Client: The site centers on a tyrosine in one helix of the target, a bifunctional isochorismate lyase/aryl carrier protein from Micrococcales, or possibly one domain of it.

The target sequence is: MSPSEALERARALAAAVVPDDLADVQGDEDLRDYGLDSVRVIGLLTAVRDAGGAIEYADLVGGPTLDILAGALAAAHPAPQEGES

The starting 83-residue minibinder is: SLSPEELARREFARKIRAELARMKGDAQRYKDRIGGKSPEARREFREAISKAERFLDSDSDDIEKGLAIIEIIVDVLRKYVLN

Backbone model:
Amino acid sequence: MSPSEALERARALAAAVVPDDLADVQGDEDLRDYGLDSVRVIGLLTAVRDAGGAIEYADLVGGPTLDILAGALAAAHPAPQEGES
Amino acid sequence: SLSPEELARREFARKIRAELARMKGDAQRYKDRIGGKSPEARREFREAISKAERFLDSDSDDIEKGLAIIEIIVDVLRKYVLN
Repeated sequence: MSPSEALERARALAAAVVPDDLADVQGDEDLRDYGLDSVRVIGLLTAVRDAGGAIEYADLVGGPTLDILAGALAAAHPAPQEGES
Repeated sequence: SLSPEELARREFARKIRAELARMKGDAQRYKDRIGGKSPEARREFREAISKAERFLDSDSDDIEKGLAIIEIIVDVLRKYVLN
């Protein structure tokens, strides 16, 4: 999974739990500014884990961001061995 | 003055305390929903909140303990609100 694919997948998962539009949200922005409360963060963790990502609430204490979610997804779905240098 | 590592640790500990306080407040909105599930659910919720209150009242900067209490509240909310 490329970094941009991981970021867009993270955006799609977050869009299911965040009430605001995330289309223009940068990867380093705190999703709590877009309506992500503590309960919705738990729903987001579940969504990322269902997609195969290894993530804990501890990873999000400093601010849940798309970059953090994307990192967990990319680690779970590494690029094909032949295509990874 | 403190080392960069100790400053970073203190900042993370401060963030944990802030997040636990926010989570405690957010979770209280579900008090009646959780309590209505069963007497066990109500006890689990009260115990989780009590742990958070004692930690926050103690002015502790123990990162590991703070994260453990966060996970207790996460488990309660997942079990009774998000399941």

How do they fit together?

Consultant: Every structure and outcome here is computed, and none is measured in an assay. That tyrosine, target Tyr57, meets Glu19 and Met23 from the binder's first helix, and Ile70 and Val74 from its third. Binder Glu19 hydrogen-bonds to it and forms a salt bridge with target Arg32. Each variant is compared with the reference, meaning the best design so far.

Client: Could you tell me whether I16F+I70Y is likely to help or hurt the interaction?

Consultant: It likely hurts. In the reference, binder Ile16 grazes target Val61, and Ile70 rests against target Tyr57. Two aromatic replacements may crowd that area, but the variant has no reliable pose to show it.

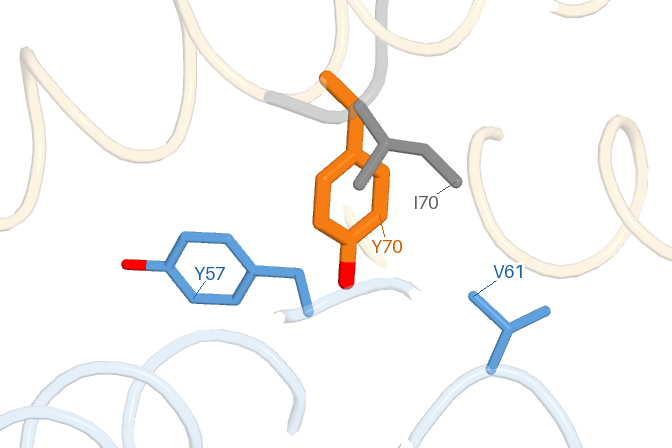
I70Y beside target Tyr57 and Val61, with the old side chain gray, the new one orange and target residues blue. These views use one predicted model apiece and draw its polar contacts as dashes; the text counts only contacts that most of the models share.

Client: What does I16Y+R78E do to binding?

Consultant: It greatly weakens predicted binding. Binder Arg78 lies near target Arg49, so glutamate could replace repulsion with attraction. However, tyrosine adds bulk at binder position 16, and no dependable placement emerges. Neither swap can be blamed alone.

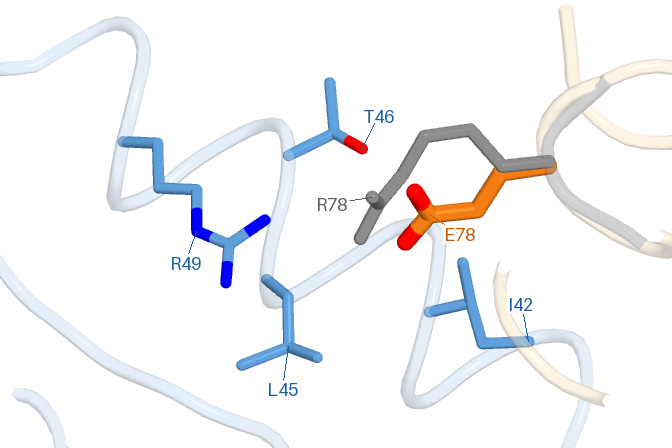
R78E, overlaid on the reference pose, near target Ile42, Thr46 and Arg49.

Client: Predict the consequence of L67A+E71I for target engagement.

Consultant: Probably weaker engagement. On helix 3, binder Leu67 covers target Ala58, while Glu71 sits near the similarly charged target Glu56. Losing leucine's hydrophobic contact may outweigh any relief of repulsion, though the new arrangement is uncertain.

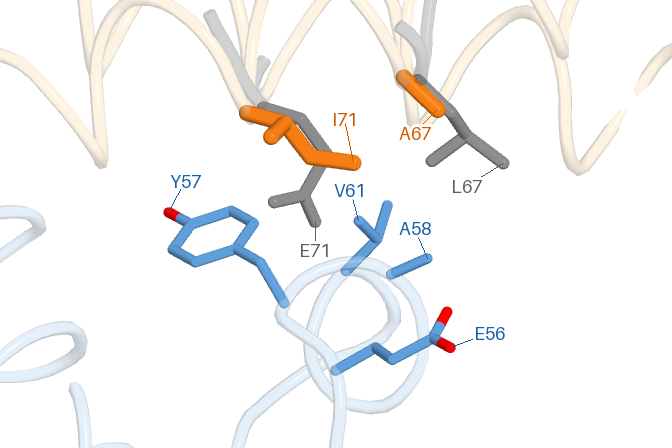
L67A and E71I near target Glu56, Tyr57 and Ala58.

Client: Describe the binding consequence of the D26H variant or two.

Consultant: Steep decline, as modelled. Binder Asp26, on helix 1, hydrogen-bonds to both the backbone and side chain of target Ser38. Histidine removes a negative charge near target Asp37, but its ring probably cannot reproduce those bonds, and the variant finds no convincing pose.

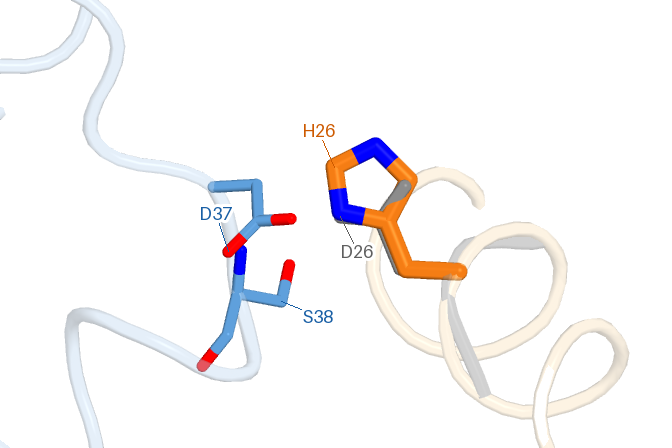
D26H, overlaid on the reference pose, beside target Asp37 and Ser38.

Client: R22Q+V74F: good idea or bad idea for binding?

Consultant: Bad idea; predicted binding drops sharply. Binder Arg22 lies against target Arg32, and Val74 nestles against target Ile42 and Tyr57. Phenylalanine may be too large there, while glutamine shortens the reach at 22. With no trustworthy pose, both remain suspects.

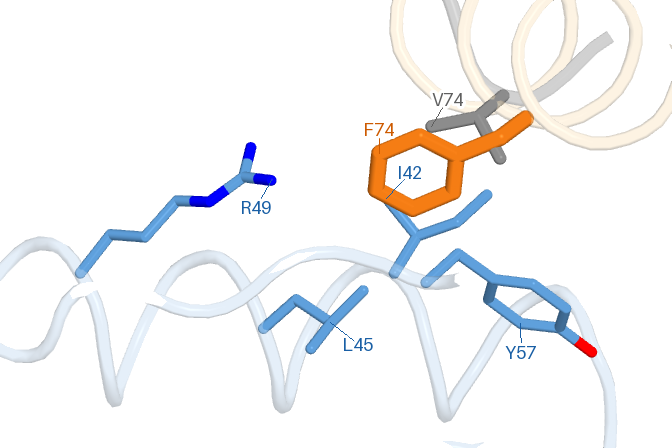
V74F among target Ile42, Leu45, Arg49 and Tyr57.

Client: Should K15Y+V74M be adopted or avoided?

Consultant: Avoided, since computed binding falls a long way. Binder Lys15, on helix 1, contacts Gly62 in a target loop. The variant cannot be placed with confidence. Both larger replacements for binder Val74 accompany heavy losses, suggesting limited room, although neither comes alone.

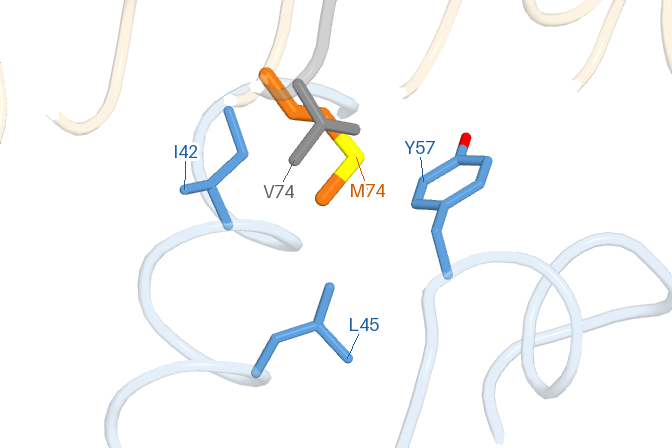
V74M beside target Ile42, Leu45 and Tyr57.

Client: Could you tell me whether D26L is likely to help or hurt?

Consultant: It likely hurts badly, leaving no well-defined pose. Leucine resembles aspartate in shape, but its side chain cannot hydrogen-bond to target Ser38. Together with histidine's result, this suggests those bonds are worth the nearby charge of target Asp37.

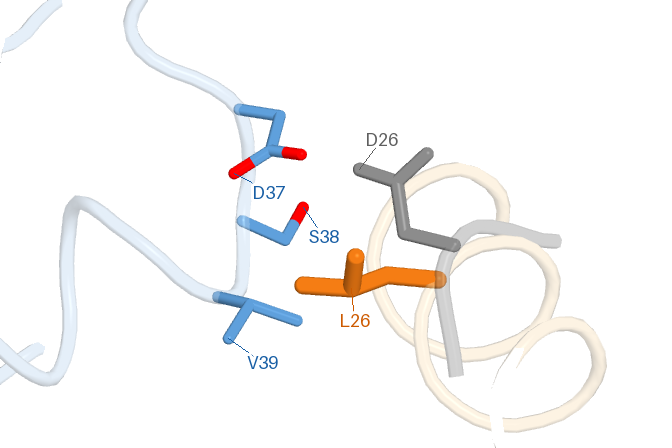
D26L, overlaid on the reference pose, near target Asp37, Ser38 and Val39.

Client: What does I70L+R78K do to binding?

Consultant: It weakens modelled binding. Binder Leu70 only brushes target Tyr57 and Val61, whereas isoleucine sits firmly against the tyrosine. Binder Lys78 and Met23 gain contact with target Ile42, but lysine keeps a positive charge near target Arg49. Looser packing at Tyr57 may outweigh those gains.

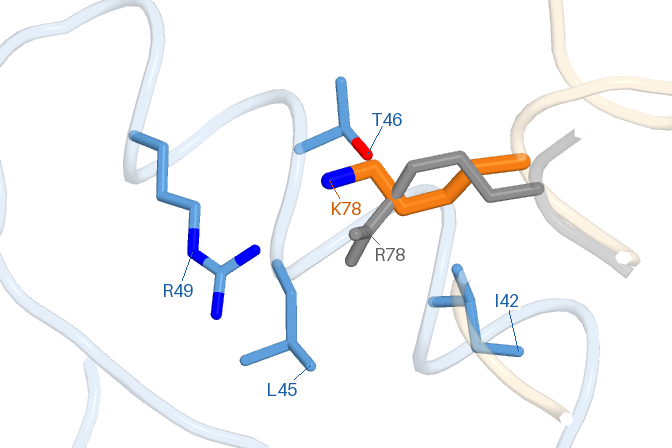
R78K near target Ile42, Thr46 and Arg49.

Client: Predict the consequence of D32N for target engagement.

Consultant: Probably stronger engagement, and this variant becomes the reference. Binder position 32, on helix 1, makes no lasting target contact as either aspartate or asparagine. The swap removes a negative charge, but the contacts don't explain the gain.

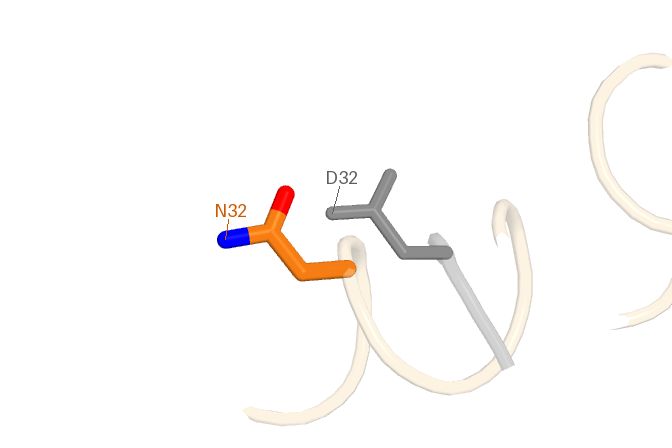
D32N on the binder, with no target residue close enough to draw.

Client: Describe the binding consequence of the F12L+R22A variant or two.

Consultant: Steep decline, by prediction. Binder Phe12 rests on target Val61, which leucine hardly reaches. Binder Ala22 loses arginine's contact with target Arg32 and merely skims target Ser38. Helix 1 thus loosens in two places, and their shares of the loss are unclear.

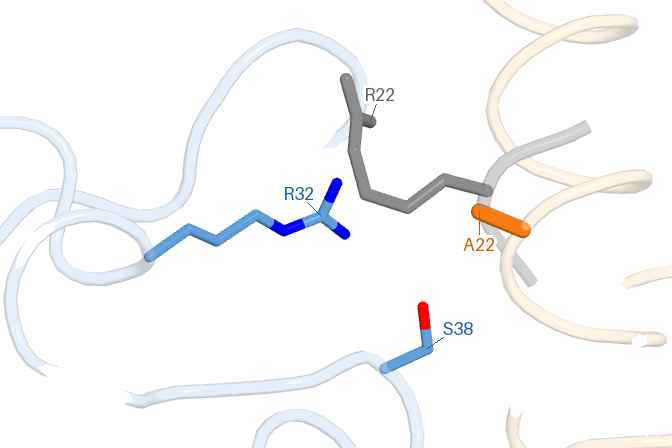
R22A near target Arg32 and Ser38.

Client: R22Q alone: good idea or bad idea?

Consultant: Bad idea; expected affinity drops. Binder Gln22 makes only glancing contact with target Arg32 and Ser38. Arginines can stack their flat ends despite sharing a charge, so the original packing may be worth more than the repulsion costs.

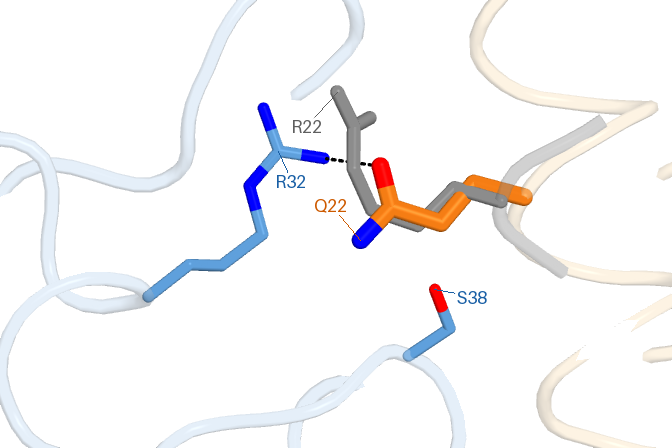
R22Q near target Arg32 and Ser38.

Client: Should F12R be adopted or avoided?

Consultant: Neither, necessarily; it's predicted to be about neutral, so the reference keeps Phe12. Binder Arg12 lightly touches target Ala58 and Val61, and Lys15 loses its contact with target Gly62. Close packing at this end of helix 1 seems dispensable, at least with arginine there.

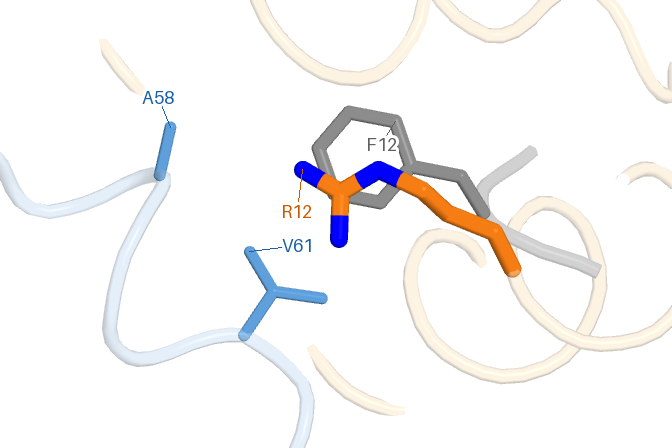
F12R near target Ala58 and Val61.

Client: Could you tell me whether F12V+M23E is likely to help or hurt?

Consultant: It likely hurts a great deal, and no reliable pose results. Binder Met23 lies against target Ser38 and Tyr57, where glutamate might bury an unpaired charge. Valine also shortens the reach toward target Val61. Position 12's tolerance of arginine points toward M23E, without isolating it.

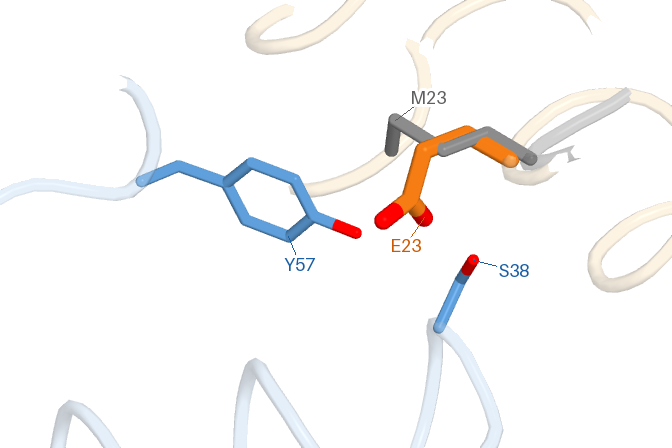
M23E, overlaid on the reference pose, beside target Ser38 and Tyr57.

Client: What does I34D+L77F do to binding?

Consultant: It greatly strengthens predicted binding, and both swaps join D32N in the reference. Binder Phe77, on helix 3, covers target Val39 and Ile42 as leucine does, perhaps more fully with its broad ring. Binder position 34 has no persistent target contact before or after. Elsewhere, binder Tyr30 gains a hydrogen bond to target Asp37, while Met23 and Asp26 stop packing against target Ser38. The credit belongs to the pair.

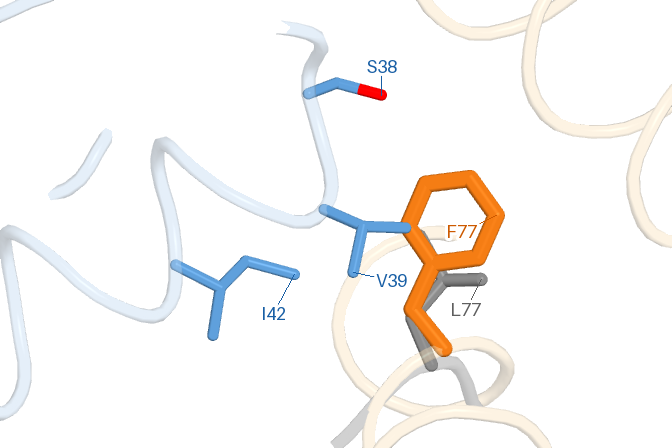
L77F beside target Ser38, Val39 and Ile42.

Client: Predict the consequence of Y30N for target engagement.

Consultant: Probably weaker engagement. Binder Tyr30, on helix 1, both bonds to target Asp37 and leans on target Val39. Asparagine loses the bond and scarcely meets the valine, presumably because it is too short. A new contact between binder Phe77 and target Ser38 doesn't compensate.

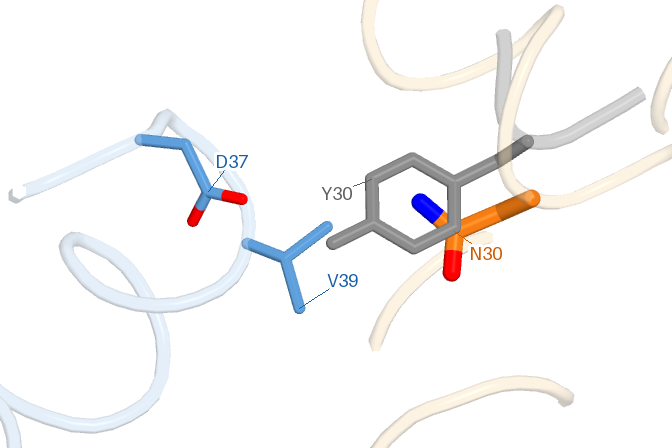
Y30N near target Asp37 and Val39.

Client: Describe the binding consequence of the F77I variant or two.

Consultant: Steep decline, as computed. Binder Ile77 still contacts target Val39 and Ile42, and Asp26 regains packing against target Ser38, so the contacts alone don't explain it. A flat ring may fit this hydrophobic patch better than a branched chain.

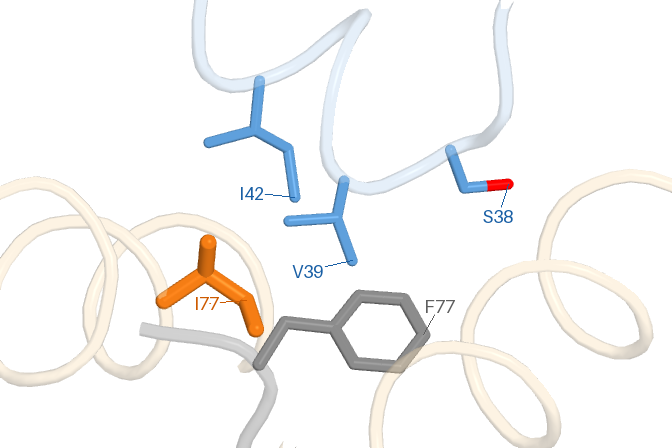
F77I beside target Ser38, Val39 and Ile42.

Client: Which design comes out best overall?

Consultant: The one carrying D32N+I34D+L77F, which has a confidently modelled interface and is predicted to bind far better than the start.

Its sequence is: SLSPEELARREFARKIRAELARMKGDAQRYKNRDGGKSPEARREFREAISKAERFLDSDSDDIEKGLAIIEIIVDVFRKYVLN

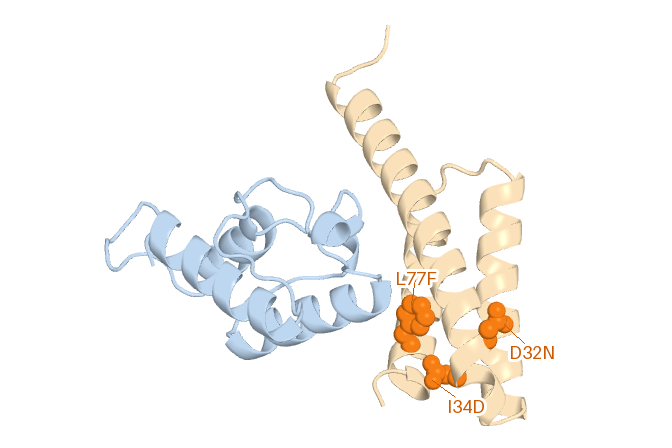
The whole final complex, with the target pale blue, the binder pale orange and the side chains changed by D32N+I34D+L77F as orange spheres.

Client: So what does this target want from a binder?

Consultant: The predictions favor hydrophobic cover from two helices, supported by specific polar bonds. Around target Tyr57, they favor binder Met23, Ile70 and a compact Val74, though that evidence comes from paired swaps. Binder Glu19 links target Tyr57 and Arg32 but is never varied. Over target Val39 and Ile42, they favor an aromatic Phe77.

On the polar side, they favor binder Asp26 bonding to target Ser38, Tyr30 reaching target Asp37, and a long Arg22 against target Arg32. Binder Asn32 and Asp34 are retained with no contact to explain their roles, and position 12 has some latitude.

They argue against replacing binder Asp26 or shrinking positions 22, 30 or 77 and, less certainly, against added bulk at 16, 70 or 74, a charge at 23, or trimming Leu67. A like charge nearby is not enough reason to remove a residue that also packs or hydrogen-bonds.